User: What surface does this minibinder cover on its target, a YciI-like protein from Alteromonadales?

Target: MLVQFNCIDHPSSMQNIRLEHLGAHLAWVEENMANICVAGPLKDNGEIVGSLYVLATEGIDEAKAILFSDPYYLANIWQTVTIHEFNAYAGNWVGGKNWPT

Starting binder: SSNIKESELSPENKLYLYLYRNYEKFLLDESPRVVDLTFKVALKKIRLRKKKAKKSKKFSSKDVQAYDYMLEETKKAQKKWIKEAKKKH

Modelled complex:
Amino acid sequence: MLVQFNCIDHPSSMQNIRLEHLGAHLAWVEENMANICVAGPLKDNGEIVGSLYVLATEGIDEAKAILFSDPYYLANIWQTVTIHEFNAYAGNWVGGKNWPT
Amino acid sequence: SSNIKESELSPENKLYLYLYRNYEKFLLDESPRVVDLTFKVALKKIRLRKKKAKKSKKFSSKDVQAYDYMLEETKKAQKKWIKEAKKKH
């Protein structure tokens, strides 16, 4: 299944904490690449305000366990983390048209 | 057995151990199953880093013993936080 995480940074000063943990975070990305469909920062007016993840796992709990081991999560960068199952019904990253008929 | 004192850990390993021992701040609302799975992922990471350290001539036998200490302490934290999660769920 696919699990989407919308991670919103605390309102201020997370850039320094993100830089401090960047090396460990990128190692986590490499170690978990097989489960990561897409991952990256969210920006507002050129500033990083969060992170978006779509993970491929057997279930939501397995996806949570992977995300919660991210050094960015452990460093308390995010004010909120919202979690939803995702269906990749359309898109050029997912082979075009995949919606039910 | 490990003869490593906690003060002899690398700064990175000290930080990870601190975060795992204080995991209550980040997992208070999660089920015992999610807590257990999260620590299984953490333990897998420590084992992979130990394996990498064994292959590198830059790491001593003392450095490898430090990963054994990390595994032991992280397993203790896992047992603690699973127990706490069962009380809250």
């Amino acid at each position: 299944m696919l699990v989407q995480f919308n991670c919103i940074d605390h309102p201020s000063s997370m850039q320094n904490i993100r830089l401090e943990h960047l090396g460990a975070h990128l190692a986590w990305v490499e170690e978990n690449m097989a489960n990561i469909c897409v991952a990256g920062p969210l920006k507002d007016n050129g500033e990083i305000v969060g992170s978006l993840y779509v993970l491929a796992t057997e279930g939501i709990d397995e996806a949570k366990a992977i995300l919660f081991s991210d050094p960015y999560y452990l460093a308390n960068i995010w004010q909120t983390v919202t979690i939803h199952e995702f269906n990749a019904y359309a898109g050029n990253w997912v082979g075009g048209k995949n919606w039910p008929t | 057995s490990s003869n490593i004192k906690e003060s002899e850990l690398s700064p990175e390993n000290k930080l990870y151990l601190y975060l795992y021992r204080n995991y209550e701040k980040f997992l208070l609302d999660e089920s015992p199953r999610v807590v257990d799975l999260t620590f299984k992922v953490a333990l897998k990471k420590i084992r992979l880093r130990k394996k990498k350290a064994k292959k590198s001539k830059k790491f001593s036998s003392k450095d490898v013993q430090a990963y054994d200490y990390m595994l032991e302490e992280t397993k203790k934290a896992q047992k603690k936080w699973i127990k706490e999660a069962k009380k809250k769920h």

Reply: It covers a mostly helical face and an adjoining loop. Target F68, Y73 and L74 offer hydrophobic packing, while target E31, D61, E62 and K64 supply charges. The 89-residue binder meets them with its first three helices and their connecting loops. Structures and outcomes alike are computed, so each verdict reflects a prediction rather than an experiment.

User: Taking the starting binder as the current lead, what does R49→K do?

Reply: It is expected to hurt. Binder R49, in helix 3, only grazes target E31. Lysine keeps the charge, but the variant has no reliable pose, so contacts cannot explain the drop.

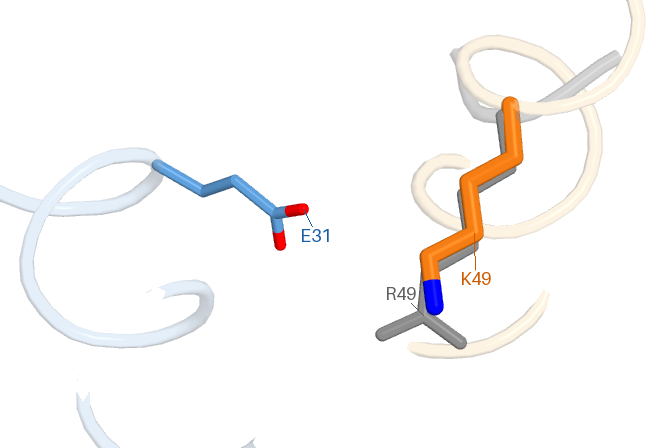
R49→K beside target E31, with the old side chain gray, the new one orange and the target blue. Throughout, dashed lines are the polar contacts of just the one model drawn; the discussion ignores those that don't recur across predictions.

User: How about F26→L with L37→M?

Reply: This variant scores below the current lead. In helix 2, binder F26 rests against target Y73 and N76, and its backbone hydrogen-bonds to Y73. In helix 3, L37 meets target D61 and E62. Losing the aromatic ring may cost packing, but the new placement is uncertain and either edit could be responsible.

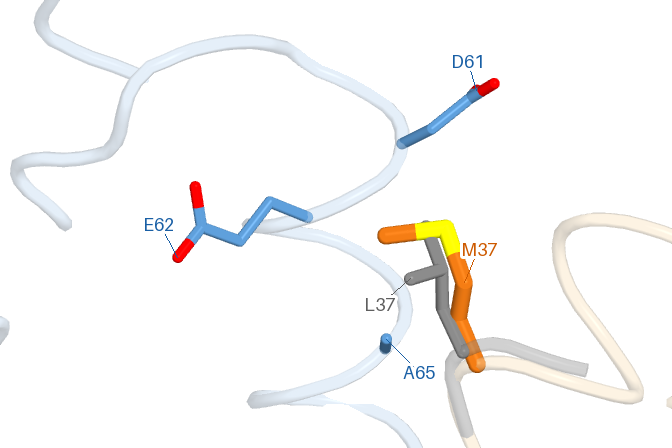
L37→M with target D61, E62 and A65.

User: And R33→L with V41→I?

Reply: The modelled interface deteriorates sharply. Binder R33, in helix 3, forms salt bridges with target D61 and E62, while V41 sits against target A65 and S69. No dependable pose emerges. Leucine cannot pair with those acids, and isoleucine may crowd the valine's site.

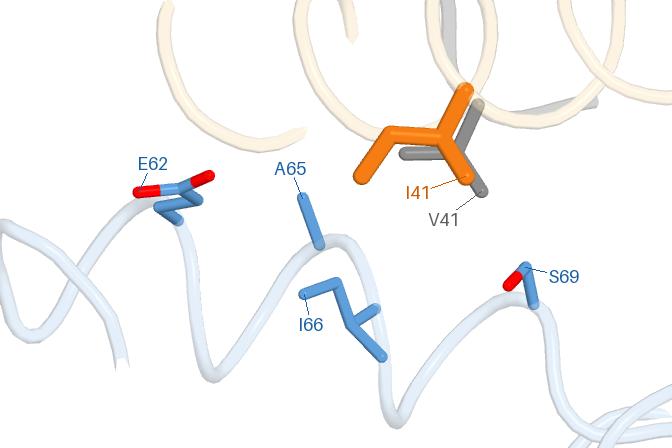
V41→I among target E62, A65, I66 and S69.

User: What happens with K45→S?

Reply: The modelled interface improves greatly, and this becomes the current lead. The helix 3 lysine lies against target E31, whereas serine hydrogen-bonds to it. Binder Y16 also gains a hydrogen bond to target H21, and binder V41 and L48 reach target I66 and E31, respectively. The shorter side chain probably lets the helix settle closer.

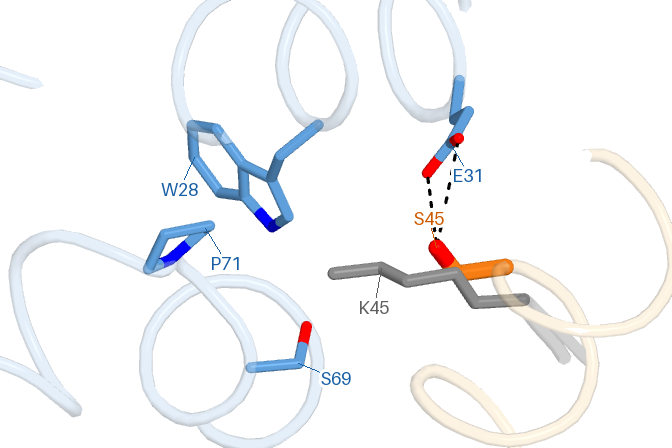
K45→S with target W28, E31, S69 and P71.

User: What about Y20→A with R49→M?

Reply: Together they are expected to hurt badly. In the current lead, Y20 in binder helix 1 touches target L74, and R49 now forms a salt bridge with target E31. The variant cannot be placed with confidence, plausibly because it sheds both a ring and a charge.

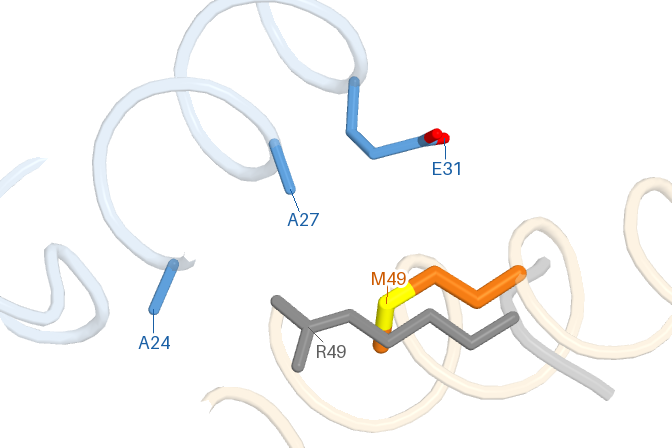
R49→M near target A24, A27 and E31.

User: How do Y23→E and E30→P fare?

Reply: They score below the current lead. Both lie in binder loops. Glutamate at 23 keeps contact with target L74 but loses tyrosine's hydrogen bond to the target F68 backbone. Proline at 30 gives up packing against target K64 and F68, along with the K64 salt bridge. Binder Y16 also loses its hydrogen bond, and new contacts from binder L28 to target F68 and Y73 apparently fail to compensate.

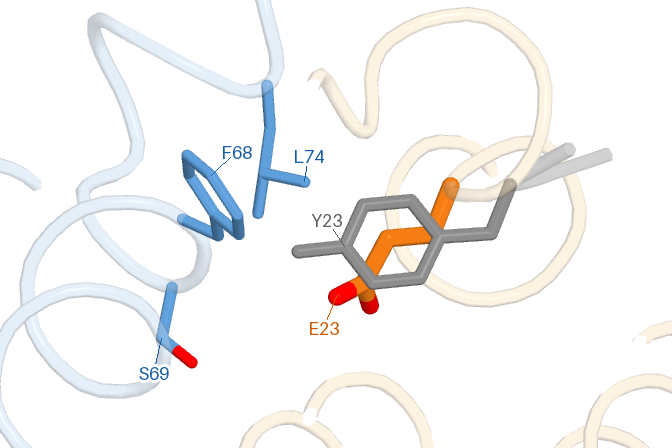
Y23→E with target F68, S69 and L74.

User: And F26→M with S45→Y?

Reply: That variant falls far below the current lead. Methionine keeps none of the phenylalanine's steady contacts with target Y73, L74 and N76. Tyrosine touches target E31 without serine's hydrogen bond, and binder R49 loses its salt bridge there. Bulk at 45 may push the helix away, though the two effects cannot be separated.

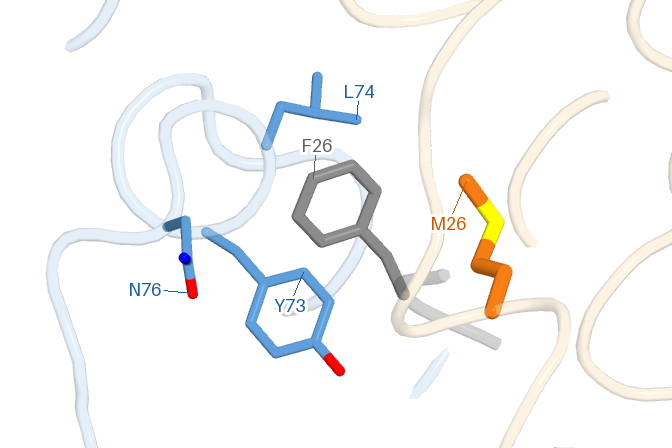
F26→M beside target Y73, L74 and N76.

User: What do S45→W and R49→N do?

Reply: They are expected to hurt severely. Binder S45 and R49 both engage target E31, through a hydrogen bond and a salt bridge. With no trustworthy pose the cause is uncertain, but tryptophan may be too large, and asparagine is short and uncharged.

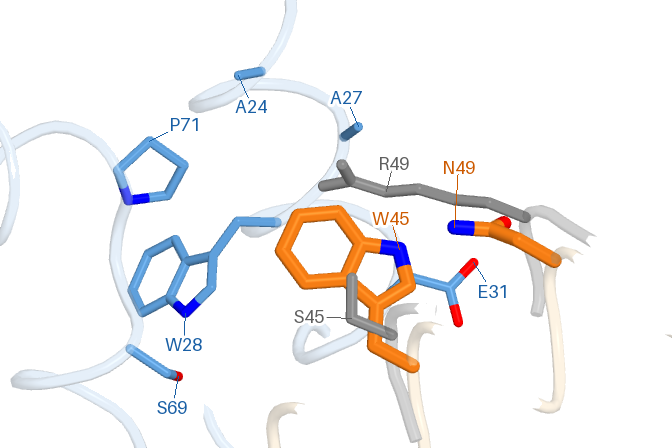
S45→W and R49→N with target A24, A27, W28, E31, S69 and P71.

User: How about V34→E with T38→F?

Reply: The modelled interface deteriorates markedly. On helix 3, V34 nestles against target D61, K64 and F68, and T38 against target A65 and F68. The new arrangement is unresolved. Glutamate may be repelled by target D61, and phenylalanine may not fit the threonine's space.

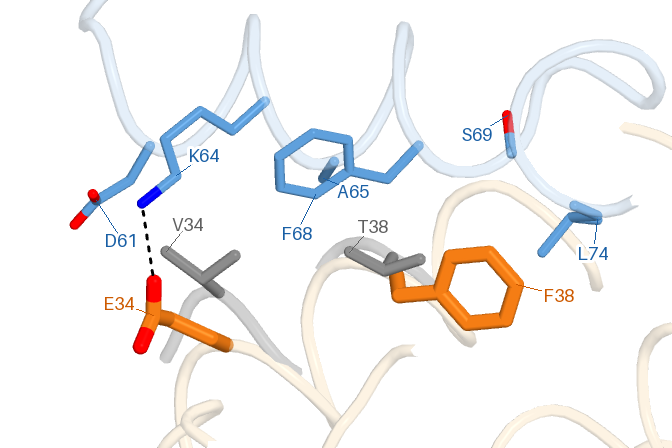
V34→E and T38→F with target D61, K64, A65, F68, S69 and L74.

User: And T38→L with R49→K?

Reply: This scores far below the current lead. Leucine still meets target A65 and F68, but lysine only brushes target E31, losing arginine's salt bridge. Binder Y16, Y20 and V41 also lose interactions with target H21, L74 and I66, respectively, suggesting that the whole binder shifts.

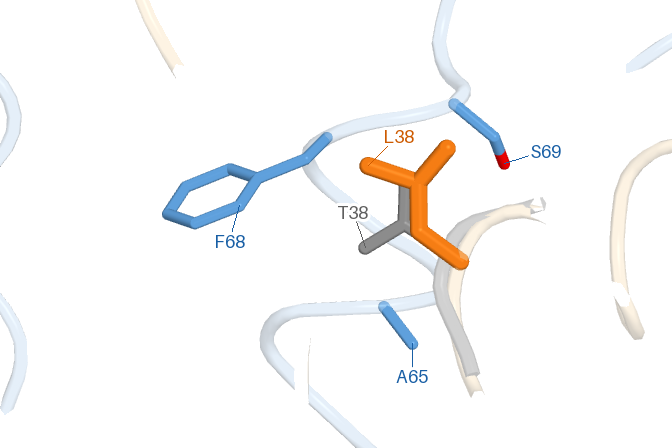
T38→L against target A65, F68 and S69.

User: What about E24→P with F26→K?

Reply: The pair is expected to help, and both edits join the current lead. Loop residue E24 has no stable target contact, whereas proline lies against target Y73, L74 and N76. Lysine at 26 keeps only the Y73 packing among the phenylalanine's contacts, but adds a hydrogen bond to the target W78 backbone. Proline may take over the ring's packing role, although neither edit appears alone.

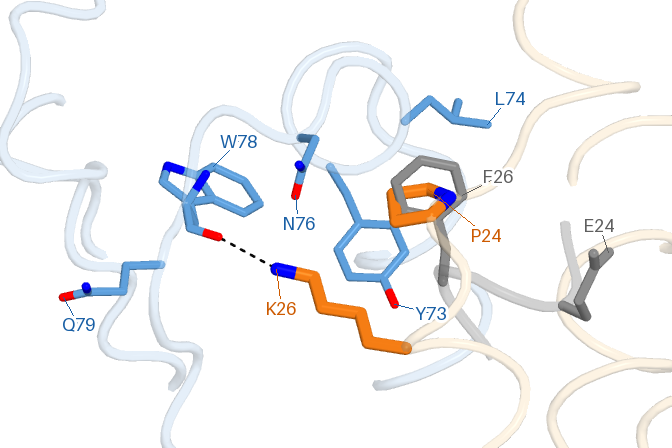
E24→P and F26→K with target Y73, L74, N76, W78 and Q79.

User: How do E30→K and V41→T compare?

Reply: The modelled interface deteriorates steeply. Lysine at 30 still touches target F68 but replaces the salt bridge to target K64 with a like charge. Threonine at 41 keeps target S69 while losing A65 and I66, which probably prefer a nonpolar partner. Binder P24 also slips off target Y73 and N76.

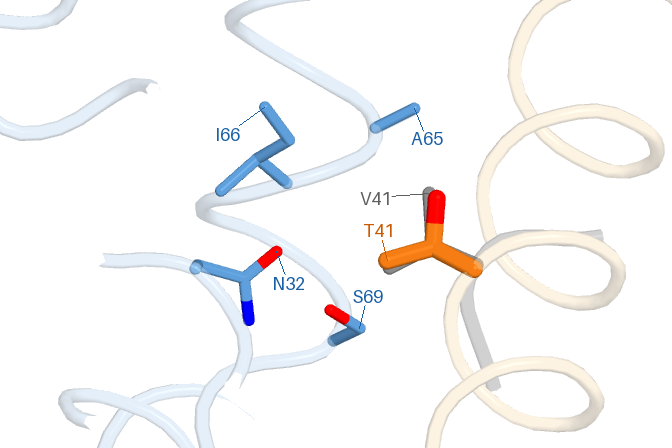
V41→T among target N32, A65, I66 and S69.

User: What happens with L15→R and A42→I?

Reply: This variant scores above the current lead and replaces it. Arginine in helix 1 meets target H21, as leucine does. In helix 3, isoleucine rests against target S69, which alanine hardly reaches. Binder L19 gains target P71 and A75, and binder Y23 regains its hydrogen bond to the target F68 backbone. Fuller packing may outweigh a lost backbone hydrogen bond from binder T38 to target S69.

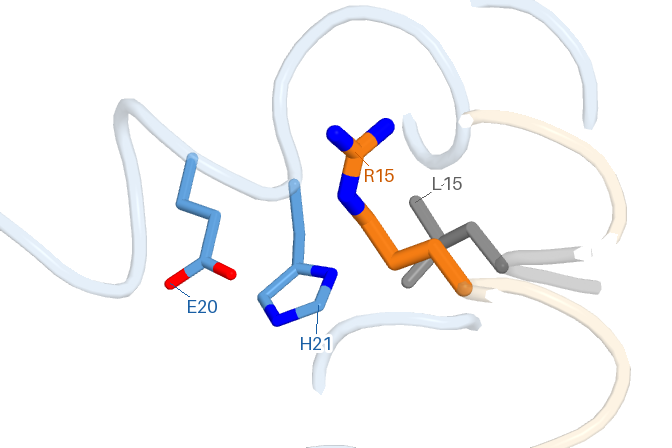
L15→R beside target E20 and H21.

User: And P24→D with E30→V?

Reply: They are expected to hurt. Aspartate loses the proline's hold on target Y73, L74 and N76, and valine retains target F68 but not K64. Binder Y23 and L27 also lose interactions with target F68. The missing loop packing and salt bridge could both contribute.

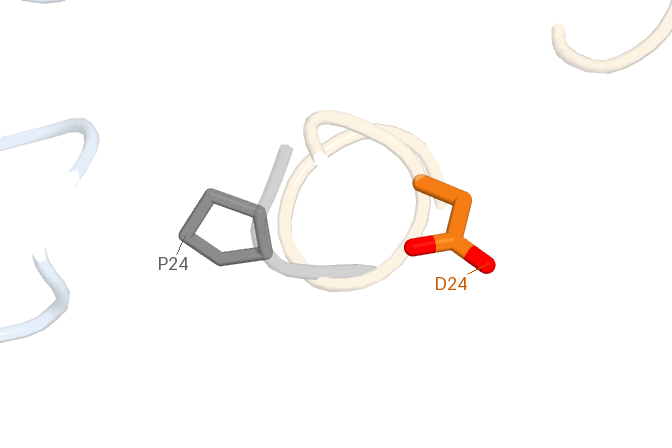
P24→D, with the old binder laid onto the new pose and no target residue close enough to draw.

User: What do Y23→I and R49→K do?

Reply: The modelled interface improves, making this the current lead. Isoleucine keeps target L74 but gives up tyrosine's contacts with target F68 and Y73, while binder L27 gains packing against Y73. Arginine at 49 only skims target E31 in the preceding design, and lysine now forms a salt bridge. Since R49→K alone scores below the starting binder, its effect seems to depend on its surroundings, or the gain may come from isoleucine.

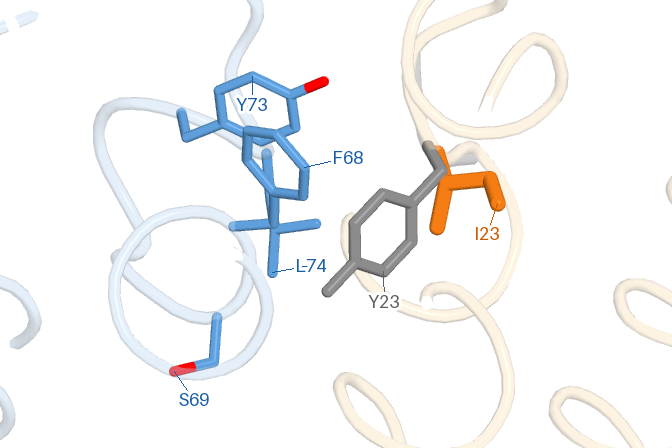
Y23→I with target F68, S69, Y73 and L74.

User: How about I23→K with E30→Y?

Reply: This variant scores below the current lead. Lysine still reaches target L74, and tyrosine lies against target K64 and F68 without glutamate's salt bridge. Binder P24 loses target Y73 and L74, and binder L27 loses its backbone hydrogen bond to Y73. Packing alone may be insufficient at 30, or lysine may unsettle its loop.

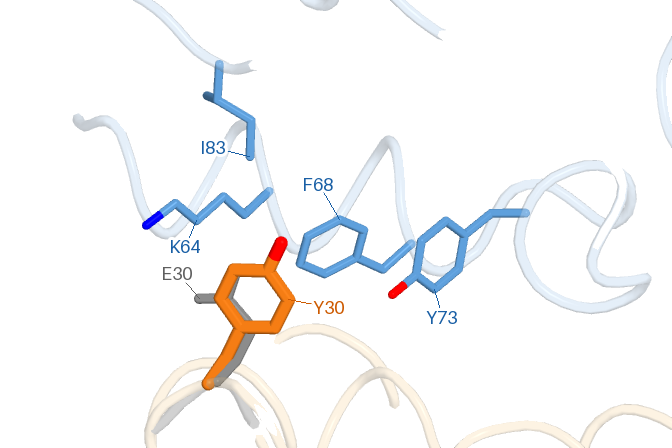
E30→Y with target K64, F68, Y73 and I83.

User: And K49→M with I82→V?

Reply: It scores about level with the current lead, so neither edit is kept. Methionine trades the salt bridge to target E31 for a glancing contact, and position 82, in binder helix 4, has no lasting target contact either way. That salt bridge appears dispensable here.

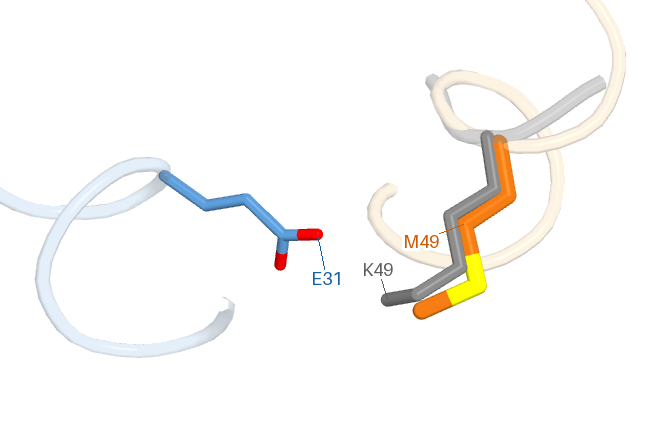
K49→M beside target E31.

User: Which design ranks highest overall?

Reply: The one carrying L15→R, Y23→I, E24→P, F26→K, A42→I, K45→S and R49→K. It scores far above the start, and its interface is predicted with confidence.

Sequence: SSNIKESELSPENKRYLYLYRNIPKKLLDESPRVVDLTFKVILKSIRLKKKKAKKSKKFSSKDVQAYDYMLEETKKAQKKWIKEAKKKH

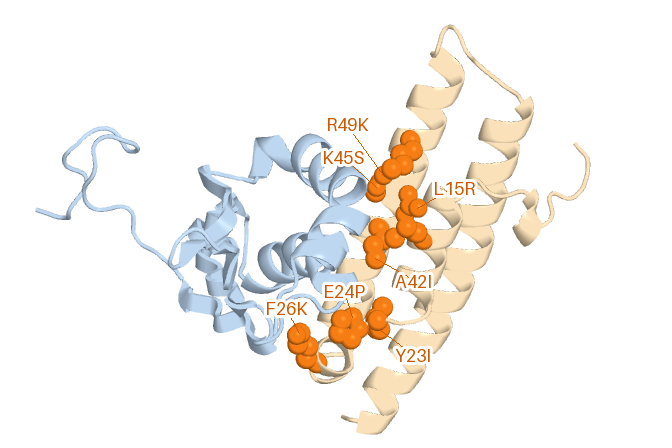
The whole final complex, with the target pale blue, the binder pale orange and side chains that differ from the start as orange spheres.

User: What does this target want from a binder?

Reply: The predictions favor nonpolar cover over target F68, Y73 and L74, supplied by binder L19, Y20, I23, P24 and L27. Alongside that proline, lysine suits position 26, hydrogen-bonding to target N76 and the W78 backbone. They also favor matched charges, with binder E30 facing target K64 and binder R33 facing target D61 and E62.

Along binder helix 3, the preferred pattern is compact V34, T38 and V41, isoleucine at 42, and a small hydrogen-bonding serine at 45 against target E31. That serine is the only gain traced to a single edit, so the other preferences are more tentative. Position 49 appears to depend on context.

The predictions argue against long or bulky side chains at 45, larger ones at 38, an acid at 24 or 34, and removing the charge partners at 30 and 33.